User: The target is a PadR family DNA-binding transcriptional regulator from Halobacteria.

Target sequence: MTKFLQSGRRRDLCVLLADAGELSGQQLKTRLEAHYDEHLDPKSFYGTLDALVDSGFLDVRTEGLADRYSLTDGGRRRLDEHVAWVHEHVDAE

Starting nanobody sequence: QLQLVESGGGLVQAGGSMRLSCAASRNFDIHVMGWHRQAPGKQRELVAKIRFTVPYYADSVKGRFTISRDNTKNTVYLQMNSLKVEDTAVYYCAAILFSSPPYYWGQGTQVTVSS

Structure prediction before any mutation:
């Protein structure tokens, strides 16, 4: 069983990247904290990013000391499947 | 304010080895530390960095350079082996914090590799 969608944090990170294309880890953390209105522990947060990269859902590109992240084709496909599932089961007004 | 102090540069023959050190004035909020270098007439480029225990190396130095971090001293080391004339540059220690995007830079240390 993949861990891509086992947590809301993993799903929301993929949403942010689908929207923006490519973001640094610090930009992702800032946006996710704003979305949740709470502080995220840095070690746990970057561990989540590392896990998504290791699982093949995110690409990483080095830009100096900061890394930049984007969705892989596989990550985009799994996100699209999840969004379709949500639409299938939750009707919007 | 975070301060970074480099040491260990100098003159070395091609094929030789050298170790650079970078001591930080504090350690609790540092996200990534690493080394950049700037050769005359070239742009500053990343050489190596370390986030927690995860290192990264530029292709030009892989297999020759090793970055390491002493958690008790918040000091980062760059072990440079099999040095080439092309490695001649000013080497800068740099860091970013968890909460701040701006880079903190050291003063730089000259590494000169003679043929």
């Amino acid at each position: 069983m993949t861990k891509f969608l086992q947590s809301g944090r993993r799903r929301d990170l993929c949403v942010l990247l689908a929207d923006a294309g490519e973001l640094s880890g610090q930009q992702l953390k800032t946006r996710l904290e704003a979305h949740y209105d709470e502080h995220l522990d840095p070690k746990s947060f970057y561990g989540t990013l590392d896990a998504l990269v290791d699982s093949g859902f995110l690409d990483v590109r080095t830009e100096g000391l900061a890394d930049r992240y984007s969705l892989t084709d596989g990550g985009r496909r799994r996100l699209d499947e999840h969004v379709a599932w949500v639409h299938e089961h939750v009707d919007a007004e | 304010q975070l301060q970074l102090v480099e040491s260990g540069g100098g003159l070395v023959q091609a094929g030789g080895s050298m170790r650079l050190s970078c001591a930080a004035s504090r350690n609790f909020d540092i996200h990534v530390m690493g080394w950049h270098r700037q050769a005359p007439g070239k742009q500053r480029e990343l050489v190596a960095k370390i986030r927690f225990t995860v290192p990264y190396y530029a292709d030009s130095v892989k297999g020759r350079f090793t970055i390491s971090r002493d958690n008790t001293k918040n000091t980062v080391y760059l072990q440079m082996n099999s040095l080439k004339v092309e490695d001649t540059a000013v080497y800068y220690c740099a860091a970013i914090l968890f909460s701040s995007p701006p880079y903190y830079w050291g003063q730089g240390t000259q590494v000169t590799v003679s043929s």

Model: All structures and outcomes discussed here are computed predictions, plausible but unconfirmed by measurement.

User: Numbering each chain sequentially, what does the nanobody replacement p.Tyr103Trp, in CDR3, do in the first round?

Model: It is computed to be neutral, so the starting design remains the current lead. Tyr103 rests against target Leu65 and hydrogen-bonds to its backbone. Tryptophan loses that bond but covers target Gly64 as well as Leu65, and binder Ala94 now reaches Leu65 too. The added packing may offset the lost bond.

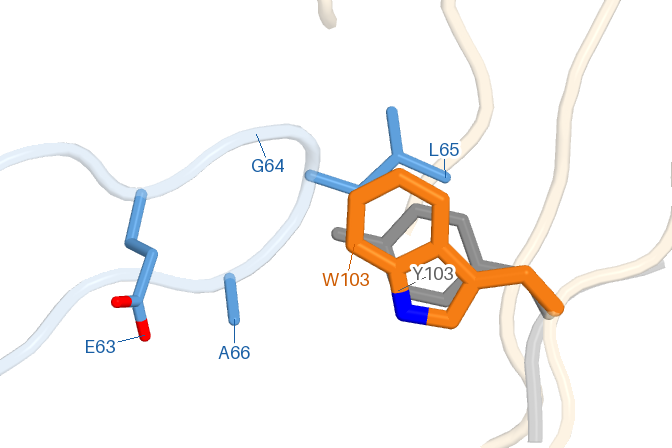
The p.Tyr103Trp site, with the old side chain in gray, the new one in orange and target Glu63 to Ala66 in blue. These views use one predicted model apiece and draw its polar contacts as dashes; the discussion ignores those that don't recur across predictions.

User: What about p.Pro101Asp, also in CDR3?

Model: Predicted affinity is essentially unchanged, and the replacement is not kept. Proline and aspartate both only graze target Gln26, so the new charge has little to act on.

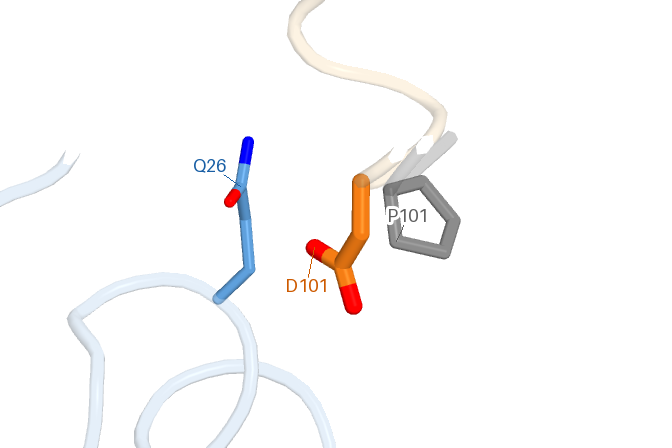
The p.Pro101Asp replacement beside target Gln26.

User: How does p.Phe98Asp fare in the same loop?

Model: It is expected to enhance affinity, and this design becomes the current lead. Phenylalanine lies against target Pro42. Aspartate preserves that contact and adds a salt bridge to target Lys29. Giving that positive side chain a negative partner is the likely source of the gain.

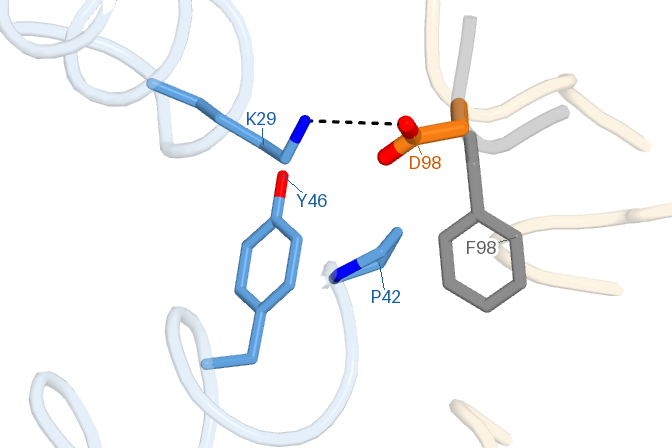
The p.Phe98Asp replacement with target Lys29, Pro42 and Tyr46.

User: What happens with p.Lys49His in CDR2 together with p.Asp98Trp?

Model: The pair is strongly disfavored by the calculation, and the current lead stands. Binder Lys49 ordinarily hydrogen-bonds to the backbone of target Gly64, Leu65 and Ala66, lies along Leu65 and forms a salt bridge with Asp67. Histidine is shorter and mostly uncharged, while tryptophan cannot form a salt bridge with target Lys29. The variant cannot be placed reliably on the target, so its contacts are unknown, and this round does not separate the two effects.

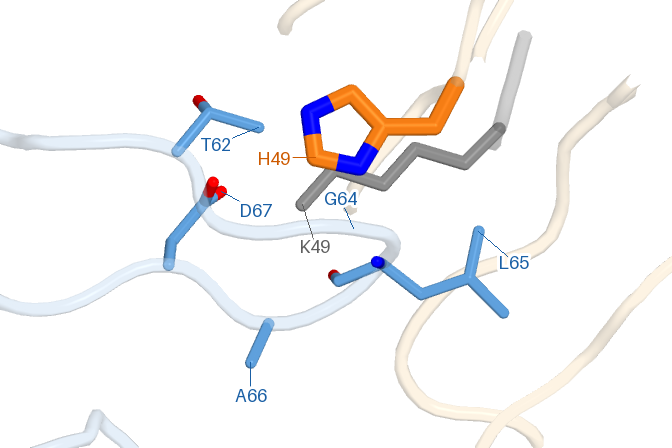
The p.Lys49His replacement with target Thr62 and Gly64 to Asp67.

User: And if p.Asp98Trp is paired with p.Tyr103Met?

Model: That combination is expected to reduce affinity and is set aside. Trp98 touches target Pro42 and Tyr46 but gives up the salt bridge to Lys29. Met103 stays against target Leu65 without the backbone hydrogen bond. Elsewhere, binder Ala94 gains contact with Leu65, while binder Phe52 loses contact with Tyr46. The new packing seems not to repay these losses, though neither replacement can be blamed alone.

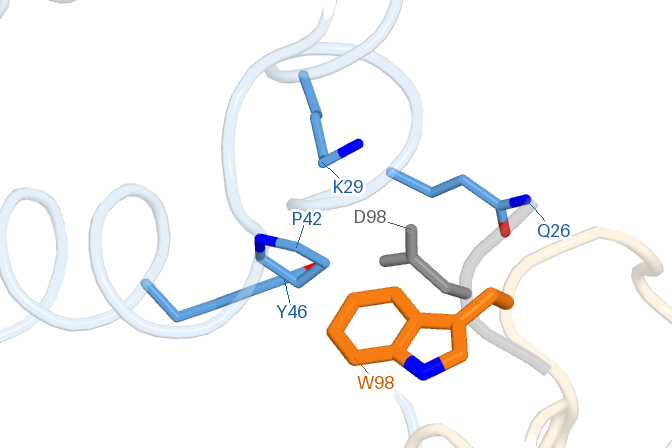
The p.Asp98Trp replacement among target Gln26, Lys29, Pro42 and Tyr46.

User: What does p.Ile96Leu do in CDR3?

Model: The calculation shows no real preference, so Ile96 stays. Isoleucine contacts target Leu65, and leucine contacts both Leu65 and Ala66. These equally sized hydrophobic side chains appear to serve about equally well here.

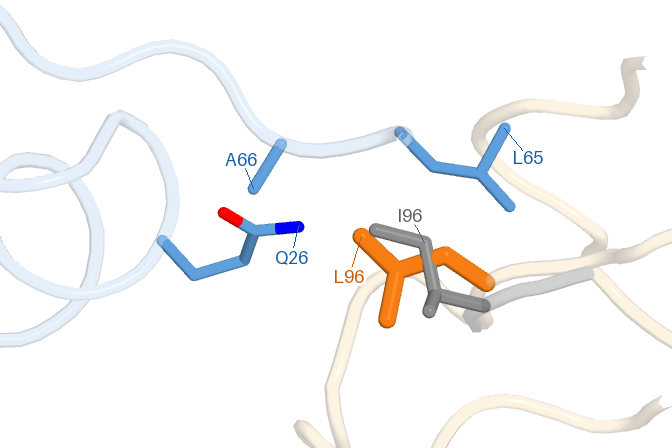
The p.Ile96Leu replacement with target Gln26, Leu65 and Ala66.

User: How does the round with p.Arg51Phe, in CDR2, turn out?

Model: It is computed to be highly unfavorable and is dropped. Arg51 lies against Tyr46 and forms a salt bridge with Asp50, both on a target helix. The phenylalanine variant has no dependable modelled arrangement to inspect. An aromatic ring could in principle pack against tyrosine, but it cannot pair with aspartate, so losing that pairing is a plausible cause.

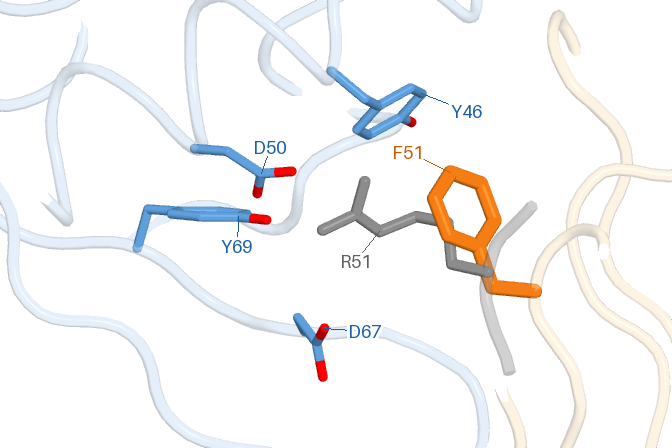
The p.Arg51Phe replacement with target Tyr46, Asp50, Asp67 and Tyr69.

User: What about p.Arg51Lys combined with p.Tyr103Leu?

Model: Together they are expected to reduce affinity sharply, and neither is carried forward. Lys51 leaves target Tyr46 and Asp50, instead forming a salt bridge with Asp67 and a hydrogen bond with Tyr69. Leu103 still touches target Leu65 but makes no bond to its backbone.

Other contacts shift too. Binder Lys49 loses its bond to the target Ala66 backbone, binder Asp98 loses its salt bridge to target Lys29 while gaining a backbone hydrogen bond with target Tyr46, and binder Ala94 meets Leu65. Positive charge alone may not substitute for arginine's reach and shape, although the accompanying replacement leaves that uncertain.

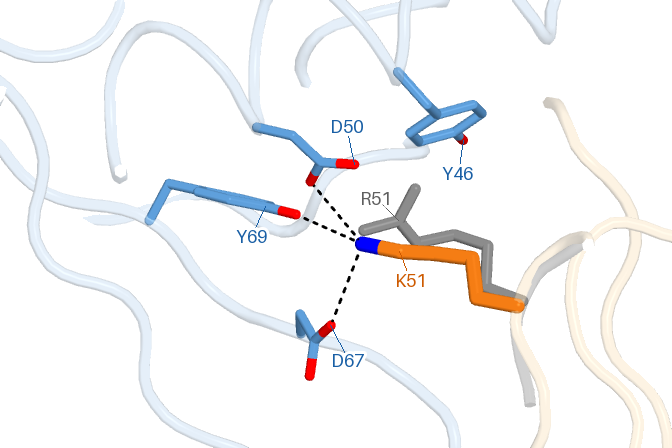
The p.Arg51Lys replacement with target Tyr46, Asp50, Asp67 and Tyr69.

User: What is the result of p.His31Leu in CDR1?

Model: It is favored by the calculation and joins Asp98 in the current lead. Histidine touches target Gln26 and Tyr46 and hydrogen-bonds to the latter. Leucine retains only the packing against Tyr46, but binder Leu97 and Ser100 gain backbone hydrogen bonds with Gln26. One reading is that leucine suits the tyrosine ring while leaving Gln26 free to engage CDR3.

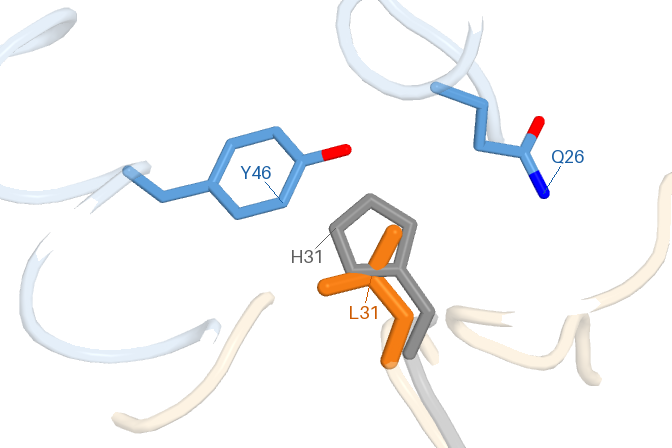
The p.His31Leu replacement with target Gln26 and Tyr46.

User: On that background, what does p.Pro101Glu do?

Model: No appreciable change in affinity is expected, and proline is retained. Despite its length and charge, glutamate only brushes target Gln26, just as proline does.

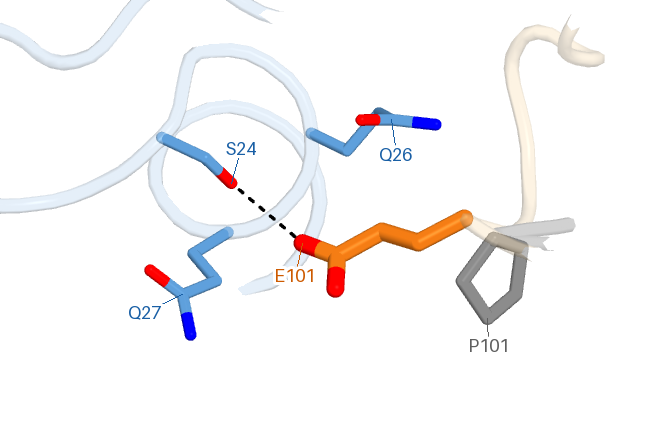
The p.Pro101Glu replacement near target Ser24, Gln26 and Gln27.

User: And p.Gly34Val, in CDR1?

Model: This one is heavily disfavored by the calculation, so glycine stays. Gly34 makes only marginal contact with target Leu65, and the valine variant yields no trustworthy complex, so contacts do not explain the result. A branched side chain might crowd the space that Leu65 occupies or disturb the nanobody's own structure.

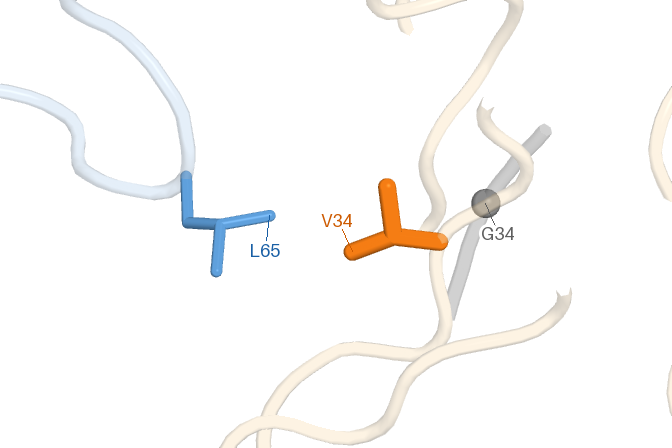
The p.Gly34Val replacement beside target Leu65.

User: How does p.Pro101Asp behave now that Leu31 and Asp98 are present?

Model: It is again computed to be neutral, leaving the current lead as it is. Either residue has only glancing contact with target Gln26. A backbone hydrogen bond to Gln26 moves from binder Ser100 to Ser99, apparently an even trade.

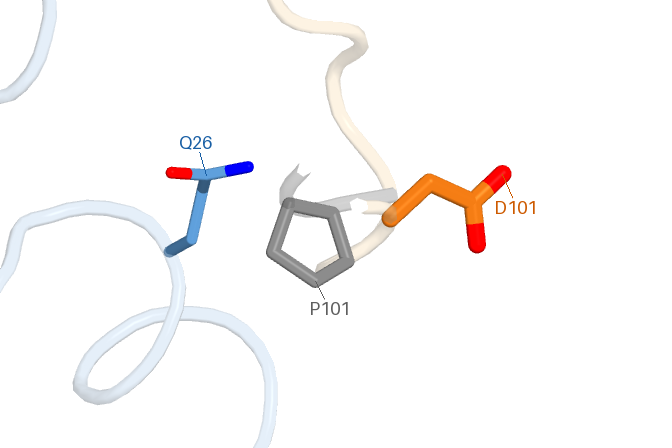
The p.Pro101Asp replacement with target Gln26.

User: What comes of p.Val32Thr in CDR1 together with p.Tyr103Pro?

Model: The pair is computed to be favorable, and both enter the current lead. Thr32 sits against target Leu65, as the similarly shaped valine does. Pro103 has no persistent target contact, so tyrosine's packing and backbone hydrogen bond with Leu65 disappear, while binder Ala94 gains contact with that residue. These contacts do not readily explain the gain, since the Ala94 contact also appears in neutral and unfavorable rounds that alter position 103. Neither replacement can be credited separately.

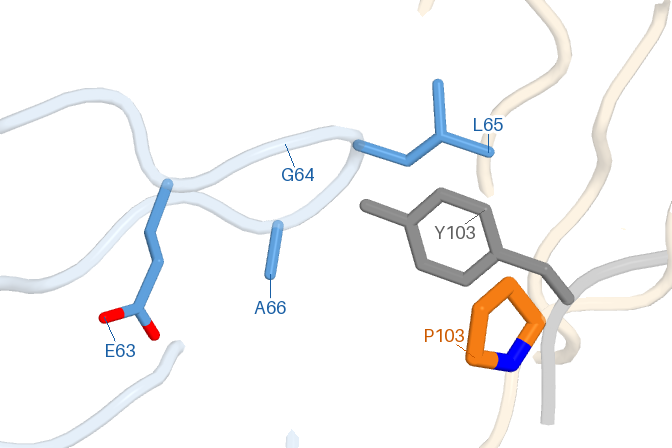
The p.Tyr103Pro replacement with target Glu63 to Ala66.

User: What about p.Phe52Ile in CDR2 with p.Ala94Pro in CDR3?

Model: They are expected to reduce affinity and are not adopted. Phe52 spans target Pro42, Lys43 and Tyr46, whereas isoleucine reaches only Pro42 and Lys43. Pro94 touches target Leu65 as alanine does. The cost could come from covering less of the helix, from proline constraining the binder's backbone, or from both.

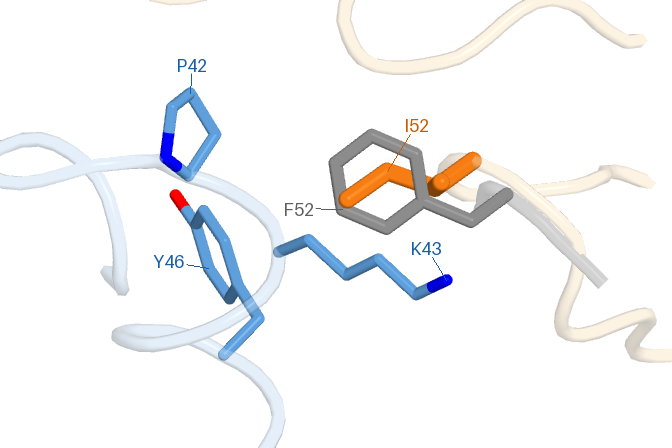
The p.Phe52Ile replacement with target Pro42, Lys43 and Tyr46.

User: What does p.Ile96Leu do in the current lead?

Model: Computed affinity stays about level, so isoleucine remains. Here Ile96 already contacts target Leu65 and Ala66. Leucine keeps both and extends to target Gln26, with no evident benefit from the extra contact.

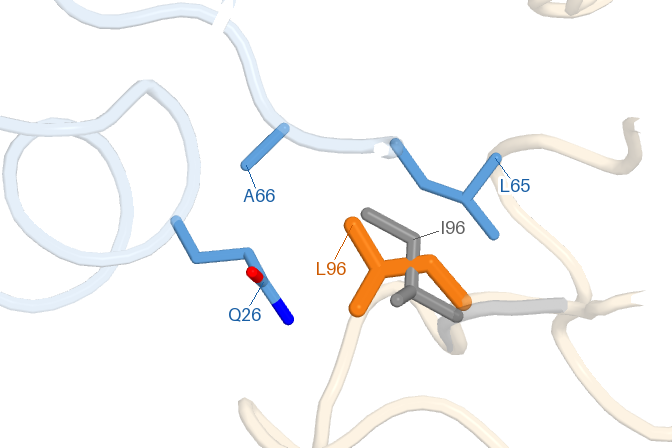
The p.Ile96Leu replacement among target Gln26, Leu65 and Ala66.

User: How does p.Asp98Val fare?

Model: It is neither favored nor disfavored by the calculation, and Asp98 is kept. Valine loses the salt bridge to target Lys29 but, like aspartate, nestles against Lys29 and Pro42. This tempers the earlier reading of p.Phe98Asp: the salt bridge seems dispensable on this background, and compact size may matter as much as charge.

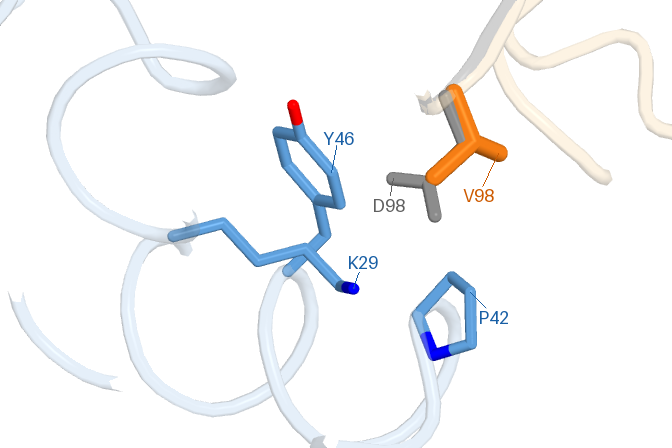
The p.Asp98Val replacement with target Lys29, Pro42 and Tyr46.

User: Which design comes out best overall?

Model: The one carrying p.His31Leu, p.Val32Thr, p.Phe98Asp and p.Tyr103Pro. It is strongly favored over the starting nanobody by the calculation, and its interface is predicted with confidence.

Final sequence: QLQLVESGGGLVQAGGSMRLSCAASRNFDILTMGWHRQAPGKQRELVAKIRFTVPYYADSVKGRFTISRDNTKNTVYLQMNSLKVEDTAVYYCAAILDSSPPPYWGQGTQVTVSS

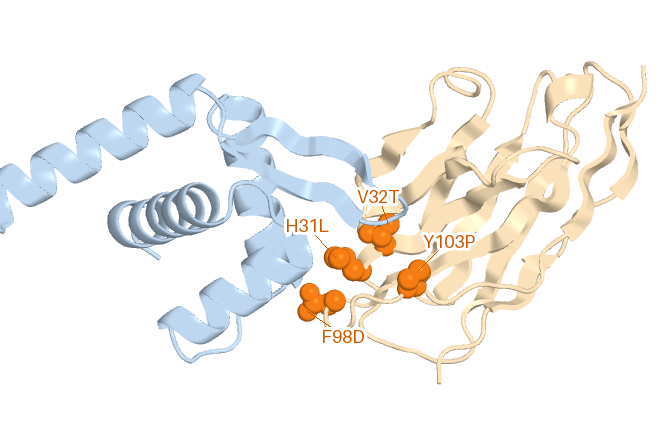
The whole final complex, with the target in pale blue, the binder in pale orange and the side chains that differ from the start as orange spheres.

User: What does this target want from a binder?

Model: The predictions favor surrounding the target's loop residue Leu65 with binder Thr32, His36, Ala94 and an aliphatic residue at 96, either isoleucine or leucine. Binder Lys49 supplies a long, positive side chain that bonds to the backbone there and pairs with target Asp67, while binder Tyr56 rests on target Thr62.

Along the target's helices, they favor binder Arg51 against Asp50 and Tyr46, hydrophobic Leu31 against Tyr46, and probably aromatic Phe52 across Pro42, Lys43 and Tyr46. Binder position 98 does best with a compact residue, aspartate or valine, beside target Lys29 and Pro42, while the neighboring CDR3 backbone bonds to target Gln26. Acidic residues at binder position 101 add nothing evident, and position 103 need not touch the target, at least as proline alongside Thr32.

The predictions argue most directly against phenylalanine at binder position 51 and valine in place of Gly34. They also discourage His49, Lys51, Trp98 and the Ile52 and Pro94 pair, although that evidence comes only from combined replacements.